The target was large ribosomal subunit protein bL12c.

Target sequence: MSTKTNEILDILKSITLLEAAELVSQIEETFGVDASAPVGGGFMAAPGGAGTAAAEIVEEKTTFDVIIEDVASDKRVPVLKVVRNLTSLDLKEAKEAITSLPKVIQQGVSKDDAEASKKQLEDAGAKVKIS

Starting antibody Fv, numbered sequentially along each chain: VH: DVQLQESGPSLVKPSQTLSLTCSVTGDSVEDNQWSWIRKFPGNRLEYMGYVNLDGNPFYNPSLKSRISITRDTSKNQYYLDLNSVTTEDTATYYCANRRLSYWGQGTLVTVSA VL: DIVLTQSPATLSVTPGNSVSLSCRASQSIGDFLHWYQQKSHESPRLLIKYATKLESGIPSRFRGRGRGTRFRLSINSVETEDFGMYFCQQSANRLLTFGGGTKLEIK

This is the structural model for those sequences.
Amino acid sequence: MSTKTNEILDILKSITLLEAAELVSQIEETFGVDASAPVGGGFMAAPGGAGTAAAEIVEEKTTFDVIIEDVASDKRVPVLKVVRNLTSLDLKEAKEAITSLPKVIQQGVSKDDAEASKKQLEDAGAKVKIS
Amino acid sequence: DVQLQESGPSLVKPSQTLSLTCSVTGDSVEDNQWSWIRKFPGNRLEYMGYVNLDGNPFYNPSLKSRISITRDTSKNQYYLDLNSVTTEDTATYYCANRRLSYWGQGTLVTVSA
Amino acid sequence: DIVLTQSPATLSVTPGNSVSLSCRASQSIGDFLHWYQQKSHESPRLLIKYATKLESGIPSRFRGRGRGTRFRLSINSVETEDFGMYFCQQSANRLLTFGGGTKLEIK
Repeated sequence: MSTKTNEILDILKSITLLEAAELVSQIEETFGVDASAPVGGGFMAAPGGAGTAAAEIVEEKTTFDVIIEDVASDKRVPVLKVVRNLTSLDLKEAKEAITSLPKVIQQGVSKDDAEASKKQLEDAGAKVKIS
Repeated sequence: DVQLQESGPSLVKPSQTLSLTCSVTGDSVEDNQWSWIRKFPGNRLEYMGYVNLDGNPFYNPSLKSRISITRDTSKNQYYLDLNSVTTEDTATYYCANRRLSYWGQGTLVTVSA
Repeated sequence: DIVLTQSPATLSVTPGNSVSLSCRASQSIGDFLHWYQQKSHESPRLLIKYATKLESGIPSRFRGRGRGTRFRLSINSVETEDFGMYFCQQSANRLLTFGGGTKLEIK
């Protein structure tokens, strides 16, 4: 634990609930993040009894991101065309994307769409990750 | 600069096919990807689909059984066909590039008996 | 589909004042969020791309911010030509979607 962490904890002990809510809001705005706690209530625990965590529901992921990790220099042109076909990027934007890797090129797609995109990109010579 | 112009009928009867043309100037239709978008009464925008650099389309799944987007490189145009229209297809139709940075003026198509 | 929720539906403002418009995505879209203006009888006009990048030719009084699921468009010192509809639009996948819009009108 850093000294800064301890100082922040000491300050948090002295602030009101209103100040804490304002701080969370400012953090979200400053960093462009969603500091989500569940809206409208607490956690939805699996039914089954007080104090057990053994019945946690396994969530199946339904949306996926397609990330280009690497493109060999001799494969840039074929990969560029695939990126342009898969995305709404114009030519300049697509060129920038494949020179600043790793780069997310699709977000929130179905598993089938992510795997189809991965196959097209790999066939063109890119190294691709689905997450 | 790229200019896009929609053309086609302003009135279509239910159950018929709505057919629109987008004429492209300032770019070759094969060098970009091209979209159709529509705006319903009440200001709701719906992306309908695109044709890619190889001439292959992508369609909004909600329209997939009814929609066709094609292009003709010799005329420098691309097209929308929407089959089996109903009054719910009444909208202003726009052509645009896939980036959505260039838009046509839009054409109002009314579907009524 | 990725749903974009814009709020408020209508903003009334006196010219010279500043406003902020909200767009919330149903899932994380990174910075794949864009803002459009549409005035009466005109086509949509791209203002902001990738959440924060001002499109060429757009006045610097327009400013975008956000990432993930929460995005805002700010207009500093609203001018009379700014009144109209504002839409957010996402490009995180092939099926582009738009928000329901915010009407900016004179108070």

All structures and binding outcomes below were computed by a model, and none was measured.

## Mutant 1: light 92

The mutation put tyrosine in place of light Ala92, which made a backbone-to-backbone hydrogen bond with target Gln107. The predicted verdict was greatly reduced binding, so the starting design remained the incumbent. The tyrosine lay against target Gln107 and Gly108, but the hydrogen bond was gone and the pose shifted. The bulky ring probably kept the backbones from pairing.

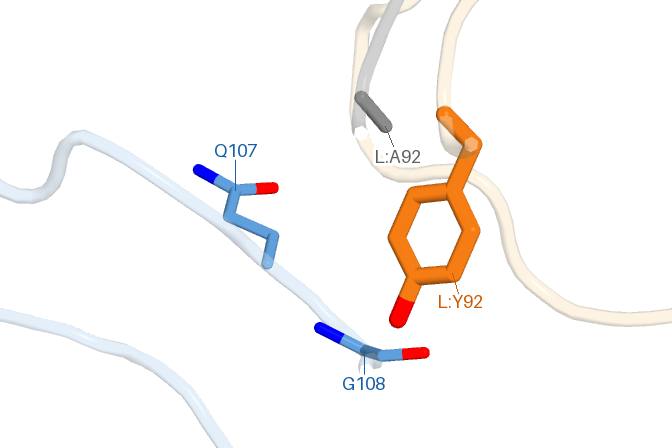
Tyrosine (orange) in place of light Ala92 (gray), beside target Gln107 and Gly108 (blue). In every panel, a dashed line is a polar contact in that particular model; the text goes by what most predictions agree on, which may be fewer bonds.

## Mutant 2: heavy 98, light 29

Serine went in place of heavy Arg98, and valine in place of light Ile29. The arginine had hydrogen-bonded to the target backbone at Asn85, Leu86 and Thr87 and rested against Thr87 and Ser88; the isoleucine had grazed target Gln107. This mutant's affinity was estimated to be lower than the incumbent's. Serine only brushed target Ser88 and Leu89, while valine behaved like isoleucine. Losing the arginine's bonds seemed the likelier cause, though the mutations were not separated.

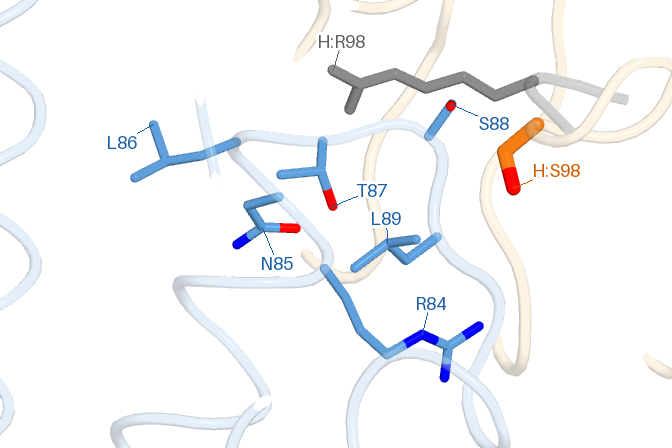
Serine in place of heavy Arg98, with target Arg84 through Leu89.

## Mutant 3: light 32

Glutamate went in place of light Phe32, which had leaned on target Gln107. The computed consequence was weakened binding. Glutamate found no lasting partner on the target, suggesting that a packing contact had been traded for an unpaired charge.

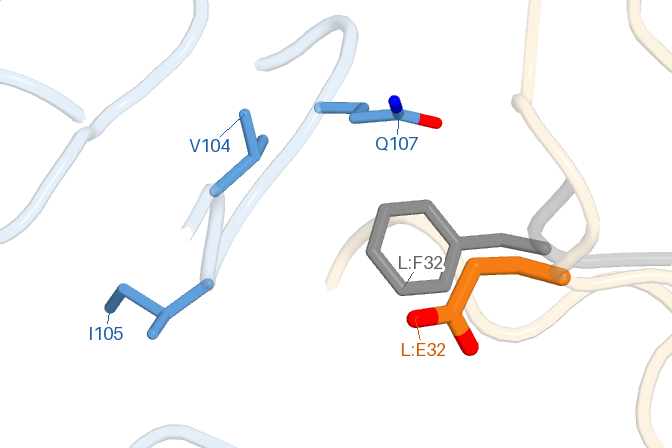
Glutamate in place of light Phe32, near target Val104, Ile105 and Gln107.

## Mutant 4: heavy 98

This mutant carried glycine in place of heavy Arg98, the residue bonded to the target backbone from Asn85 to Thr87. Per the model, it probably lowered affinity. Glycine kept only a faint contact with target Ser88. New contacts elsewhere, including light Gln27 with the backbone of target Gly108, apparently could not make up for the missing side chain.

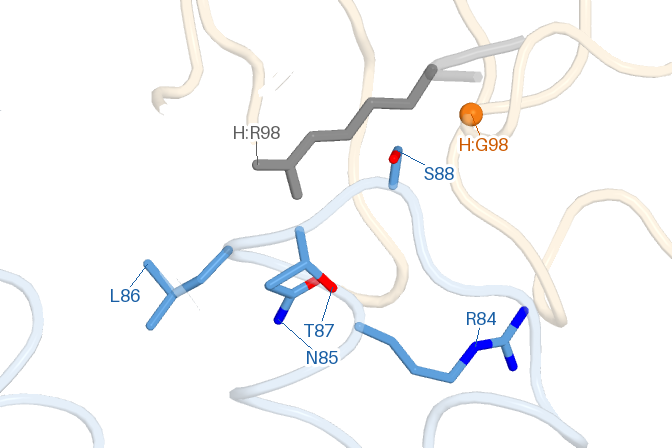
Glycine in place of heavy Arg98, with target Arg84 through Ser88.

## Mutant 5: heavy 98, light 32

Histidine went in place of heavy Arg98, and methionine in place of light Phe32. The old residues had contacted target Asn85 through Ser88 and target Gln107, respectively. The predicted verdict was improved binding, and this mutant became the incumbent.

Histidine kept the hydrogen bond to the backbone of target Thr87 and the packing against Ser88. Methionine reached target Val104, and heavy Tyr50 gained a bond to the backbone of target Asn85. Plausibly the ring preserved the useful polar contact while the flexible methionine found a hydrophobic partner, but neither could be credited alone.

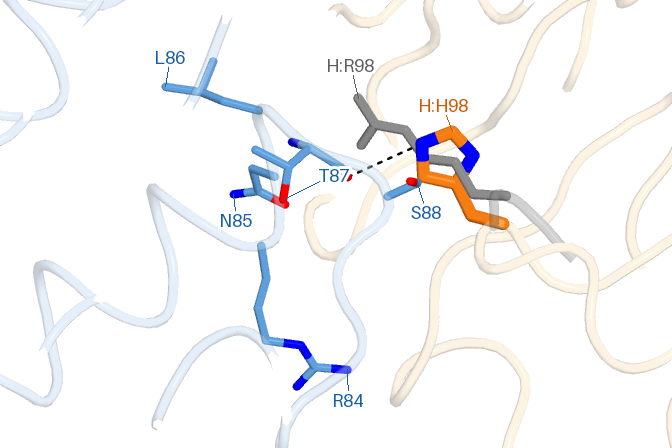
Histidine in place of heavy Arg98, with target Arg84 through Ser88.

## Mutant 6: heavy 54

Glutamate went in place of heavy Asp54, which had formed a salt bridge with target Lys81 and a hydrogen bond with Asn85. Affinity was estimated to be far below the incumbent's. Glutamate kept the salt bridge but lost the bond to Asn85, and heavy Leu53 came away from target Lys81. The longer side chain probably could not serve both partners.

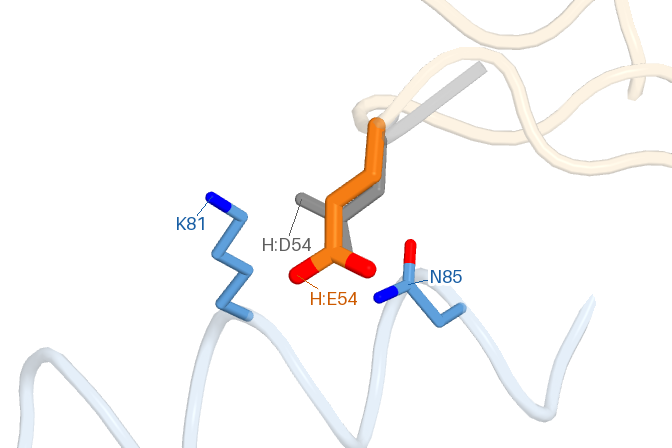
Glutamate in place of heavy Asp54, by target Lys81 and Asn85, with the old binder laid onto the new pose.

## Mutant 7: heavy 54

Next came asparagine in place of heavy Asp54, the partner of target Lys81 and Asn85. The modelled consequence was weaker binding. Asparagine hydrogen-bonded to Lys81, without the salt bridge or the bond to Asn85. Together with the glutamate result, this suggested that both charge and length mattered.

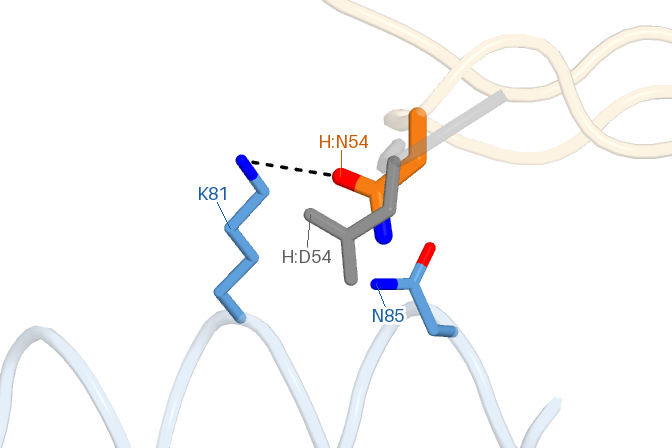
Asparagine in place of heavy Asp54, by target Lys81 and Asn85.

## Mutant 8: light 50

Isoleucine went in place of light Tyr50, which had rested against target Leu89 and Glu93. Per the model, this probably boosted affinity, and the mutation joined the incumbent. Isoleucine made no persistent contact with the target, so the contacts did not explain the gain.

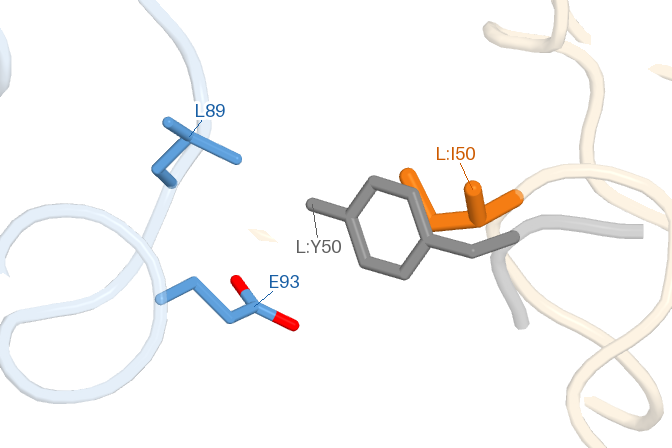
Isoleucine in place of light Tyr50, near target Leu89 and Glu93.

## Mutant 9: light 30, light 92

This mutant had glutamine in place of light Gly30 and asparagine in place of light Ala92. Both old residues had hydrogen-bonded to target Gln107 through their backbones. The computed verdict was sharply reduced binding. Both replacements still bonded to Gln107, and the glutamine reached target Val104, but the pose moved. Light Met32 lost Val104, and heavy Asp31 and Gln33 lost bonds to target Arg84 and Thr87, respectively. Added bulk at either position may have displaced the antibody.

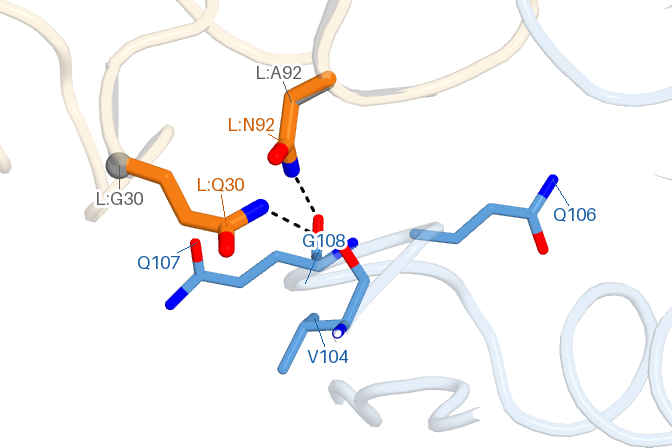
Asparagine in place of light Ala92 and glutamine in place of light Gly30, near target Val104 and Gln107, with the old binder laid onto the new pose.

## Mutant 10: light 91

Arginine went in place of light Ser91, which had only skimmed target Ser88. The mutant's estimated affinity was much lower than the incumbent's. Arginine settled against target Leu89, the pose changed, and light Ser28 lost its hydrogen bond to target Gln107. There was probably too little room for so long a side chain.

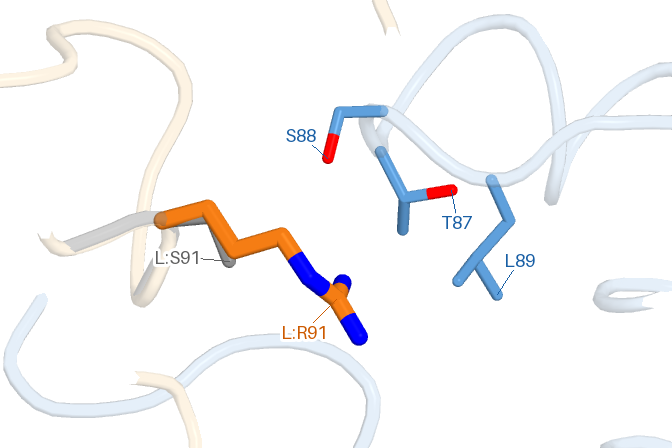
Arginine in place of light Ser91, by target Thr87 through Leu89, with the old binder superposed on the new pose.

## Mutant 11: heavy 99

Lysine went in place of heavy Arg99, which had packed against target Asp90 and Glu93 and formed salt bridges with them. The predicted consequence was severely weakened binding. Lysine kept the same contacts, which left the loss unexplained. Arginine's flat guanidinium group may have offered better hydrogen-bond geometry.

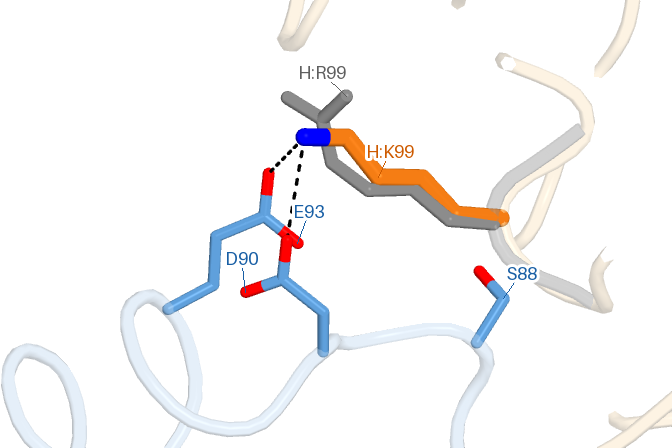
Lysine in place of heavy Arg99, by target Ser88, Asp90 and Glu93, with the old binder superposed on the new pose.

## Mutant 12: heavy 98

Glutamine went in place of heavy His98, which had bonded to the backbone of target Thr87 and lain against Ser88. Per the model, affinity probably fell steeply. Glutamine kept the packing but not the bond; the pose shifted, and light Ser28 and Met32 lost contacts with the target strand. Like serine and glycine, it lacked the Thr87 bond that arginine and histidine shared, pointing to that bond as the likely requirement.

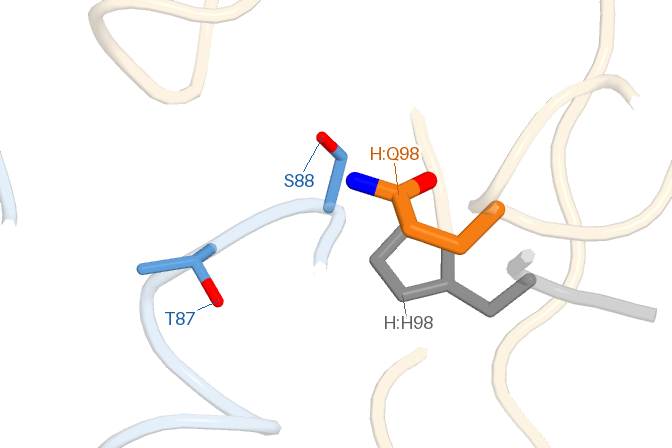
Glutamine in place of heavy His98, beside target Thr87 and Ser88.

## Mutant 13: light 29, light 32

Valine went in place of light Ile29, which had grazed target Gln107, and glutamine in place of light Met32, which had covered target Val104 and Ile105. The predicted verdict was essentially unchanged binding, and the incumbent stayed. Valine still grazed Gln107, while glutamine only brushed target Leu89. In a shifted pose, light Ile50 met target Glu93 and light Asn93 bonded to the backbone of target Gln107, perhaps offsetting the lost packing.

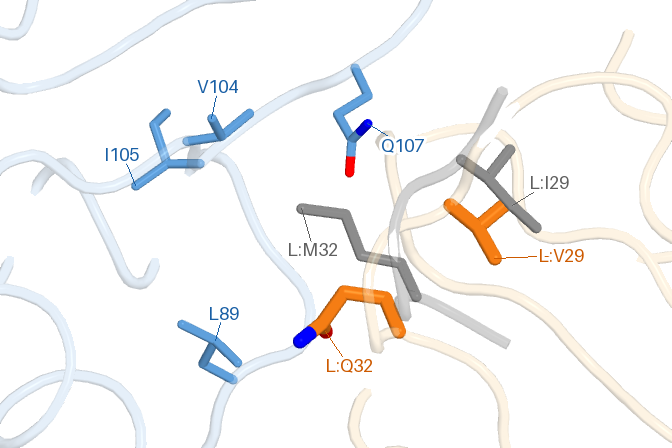
Glutamine in place of light Met32 and valine in place of light Ile29, with target Leu89, Val104, Ile105 and Gln107.

## Mutant 14: light 29

Lysine went in place of light Ile29, a marginal neighbour of target Gln107. Affinity was estimated to be close to the incumbent's, and the mutation was not kept. Lysine added a hydrogen bond to the Gln107 backbone, which may have been worth little more than the bonds to water it replaced.

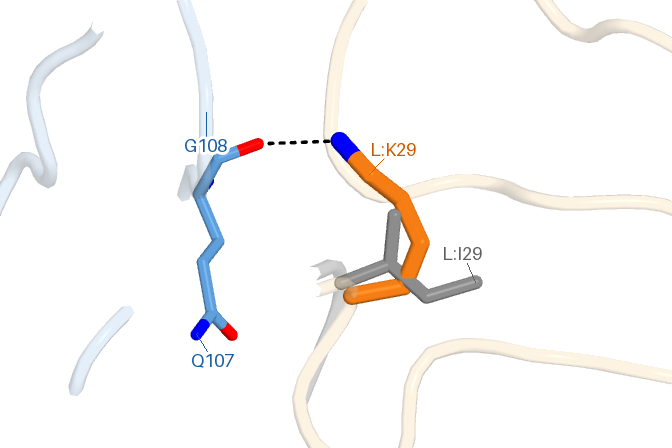
Lysine in place of light Ile29, by target Gln107 and Gly108, with the old binder laid onto the new pose.

## Mutant 15: light 94

Phenylalanine went in place of light Arg94, which in the incumbent lay against target Leu86. The computed consequence was weakened binding. The ring also contacted Leu86, but heavy His98 lost its bond to target Thr87, as did light Ser28 to target Gln107. The rigid ring may have unsettled these contacts indirectly.

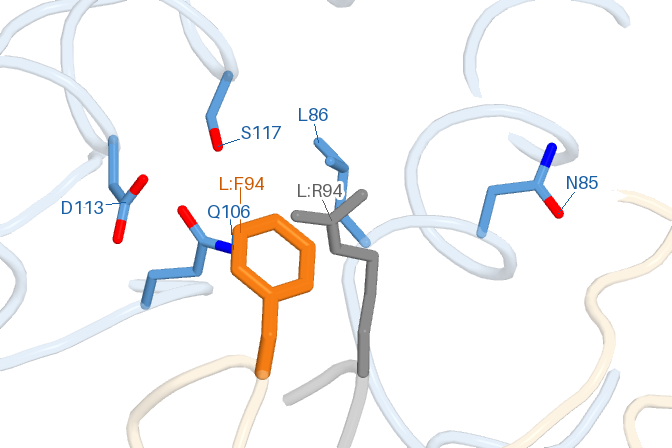
Phenylalanine in place of light Arg94, near target Asn85, Leu86, Gln106, Asp113 and Ser117.

## Mutant 16: heavy 33

Proline went in place of heavy Gln33, which had hydrogen-bonded to the target backbone at Arg84 and Thr87. Per the model, this probably raised affinity, and the mutant became the incumbent. Proline scarcely reached target Arg84, but neighbouring heavy Asn32 gained a hydrogen bond to it. Proline's restricted backbone may have held the loop in a favorable shape.

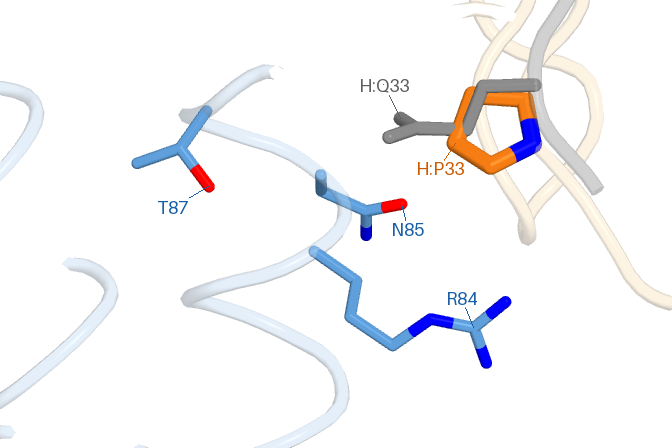
Proline in place of heavy Gln33, near target Arg84, Asn85 and Thr87.

## The final design

The best design was mutant 16, carrying heavy Pro33 and His98 with light Met32 and Ile50. It was predicted to bind far better than the start, through a confidently modelled interface.

Final sequence: VH: DVQLQESGPSLVKPSQTLSLTCSVTGDSVEDNPWSWIRKFPGNRLEYMGYVNLDGNPFYNPSLKSRISITRDTSKNQYYLDLNSVTTEDTATYYCANHRLSYWGQGTLVTVSA VL: DIVLTQSPATLSVTPGNSVSLSCRASQSIGDMLHWYQQKSHESPRLLIKIATKLESGIPSRFRGRGRGTRFRLSINSVETEDFGMYFCQQSANRLLTFGGGTKLEIK

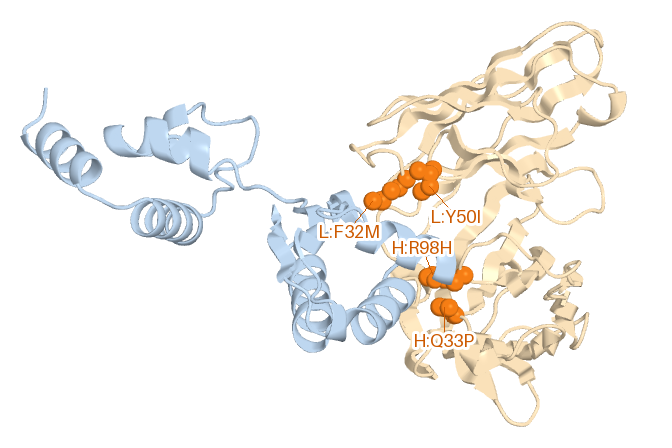
The final complex, with the target pale blue, the binder pale orange and the side chains that differ from the start as orange spheres.

## What the predictions favored

On the heavy chain, the predictions favored precise polar contacts: a short acid at 54 for target Lys81 and Asn85, arginine at 99 for target Asp90 and Glu93, and a side chain at 98, such as histidine, that bonded to the backbone of target Thr87. Even charge-preserving swaps at 54 and 99 were costly. Proline was preferred to glutamine at heavy 33, with heavy Asp31, Asn32 and Leu53 engaging target Arg84.

On the light chain, they favored small residues at 91 and 92, with Ala92 pairing its backbone with target Gln107. Isoleucine was preferred to tyrosine at light 50, and arginine to phenylalanine at light 94. Light Met32 covered target Val104 and Ile105, although glutamine was tolerated there in a double mutant, and light 29 was permissive. The changes to avoid were glutamate at light 32 and added bulk at light 91 or 92, where new local contacts came with a displaced pose and much weaker predicted binding.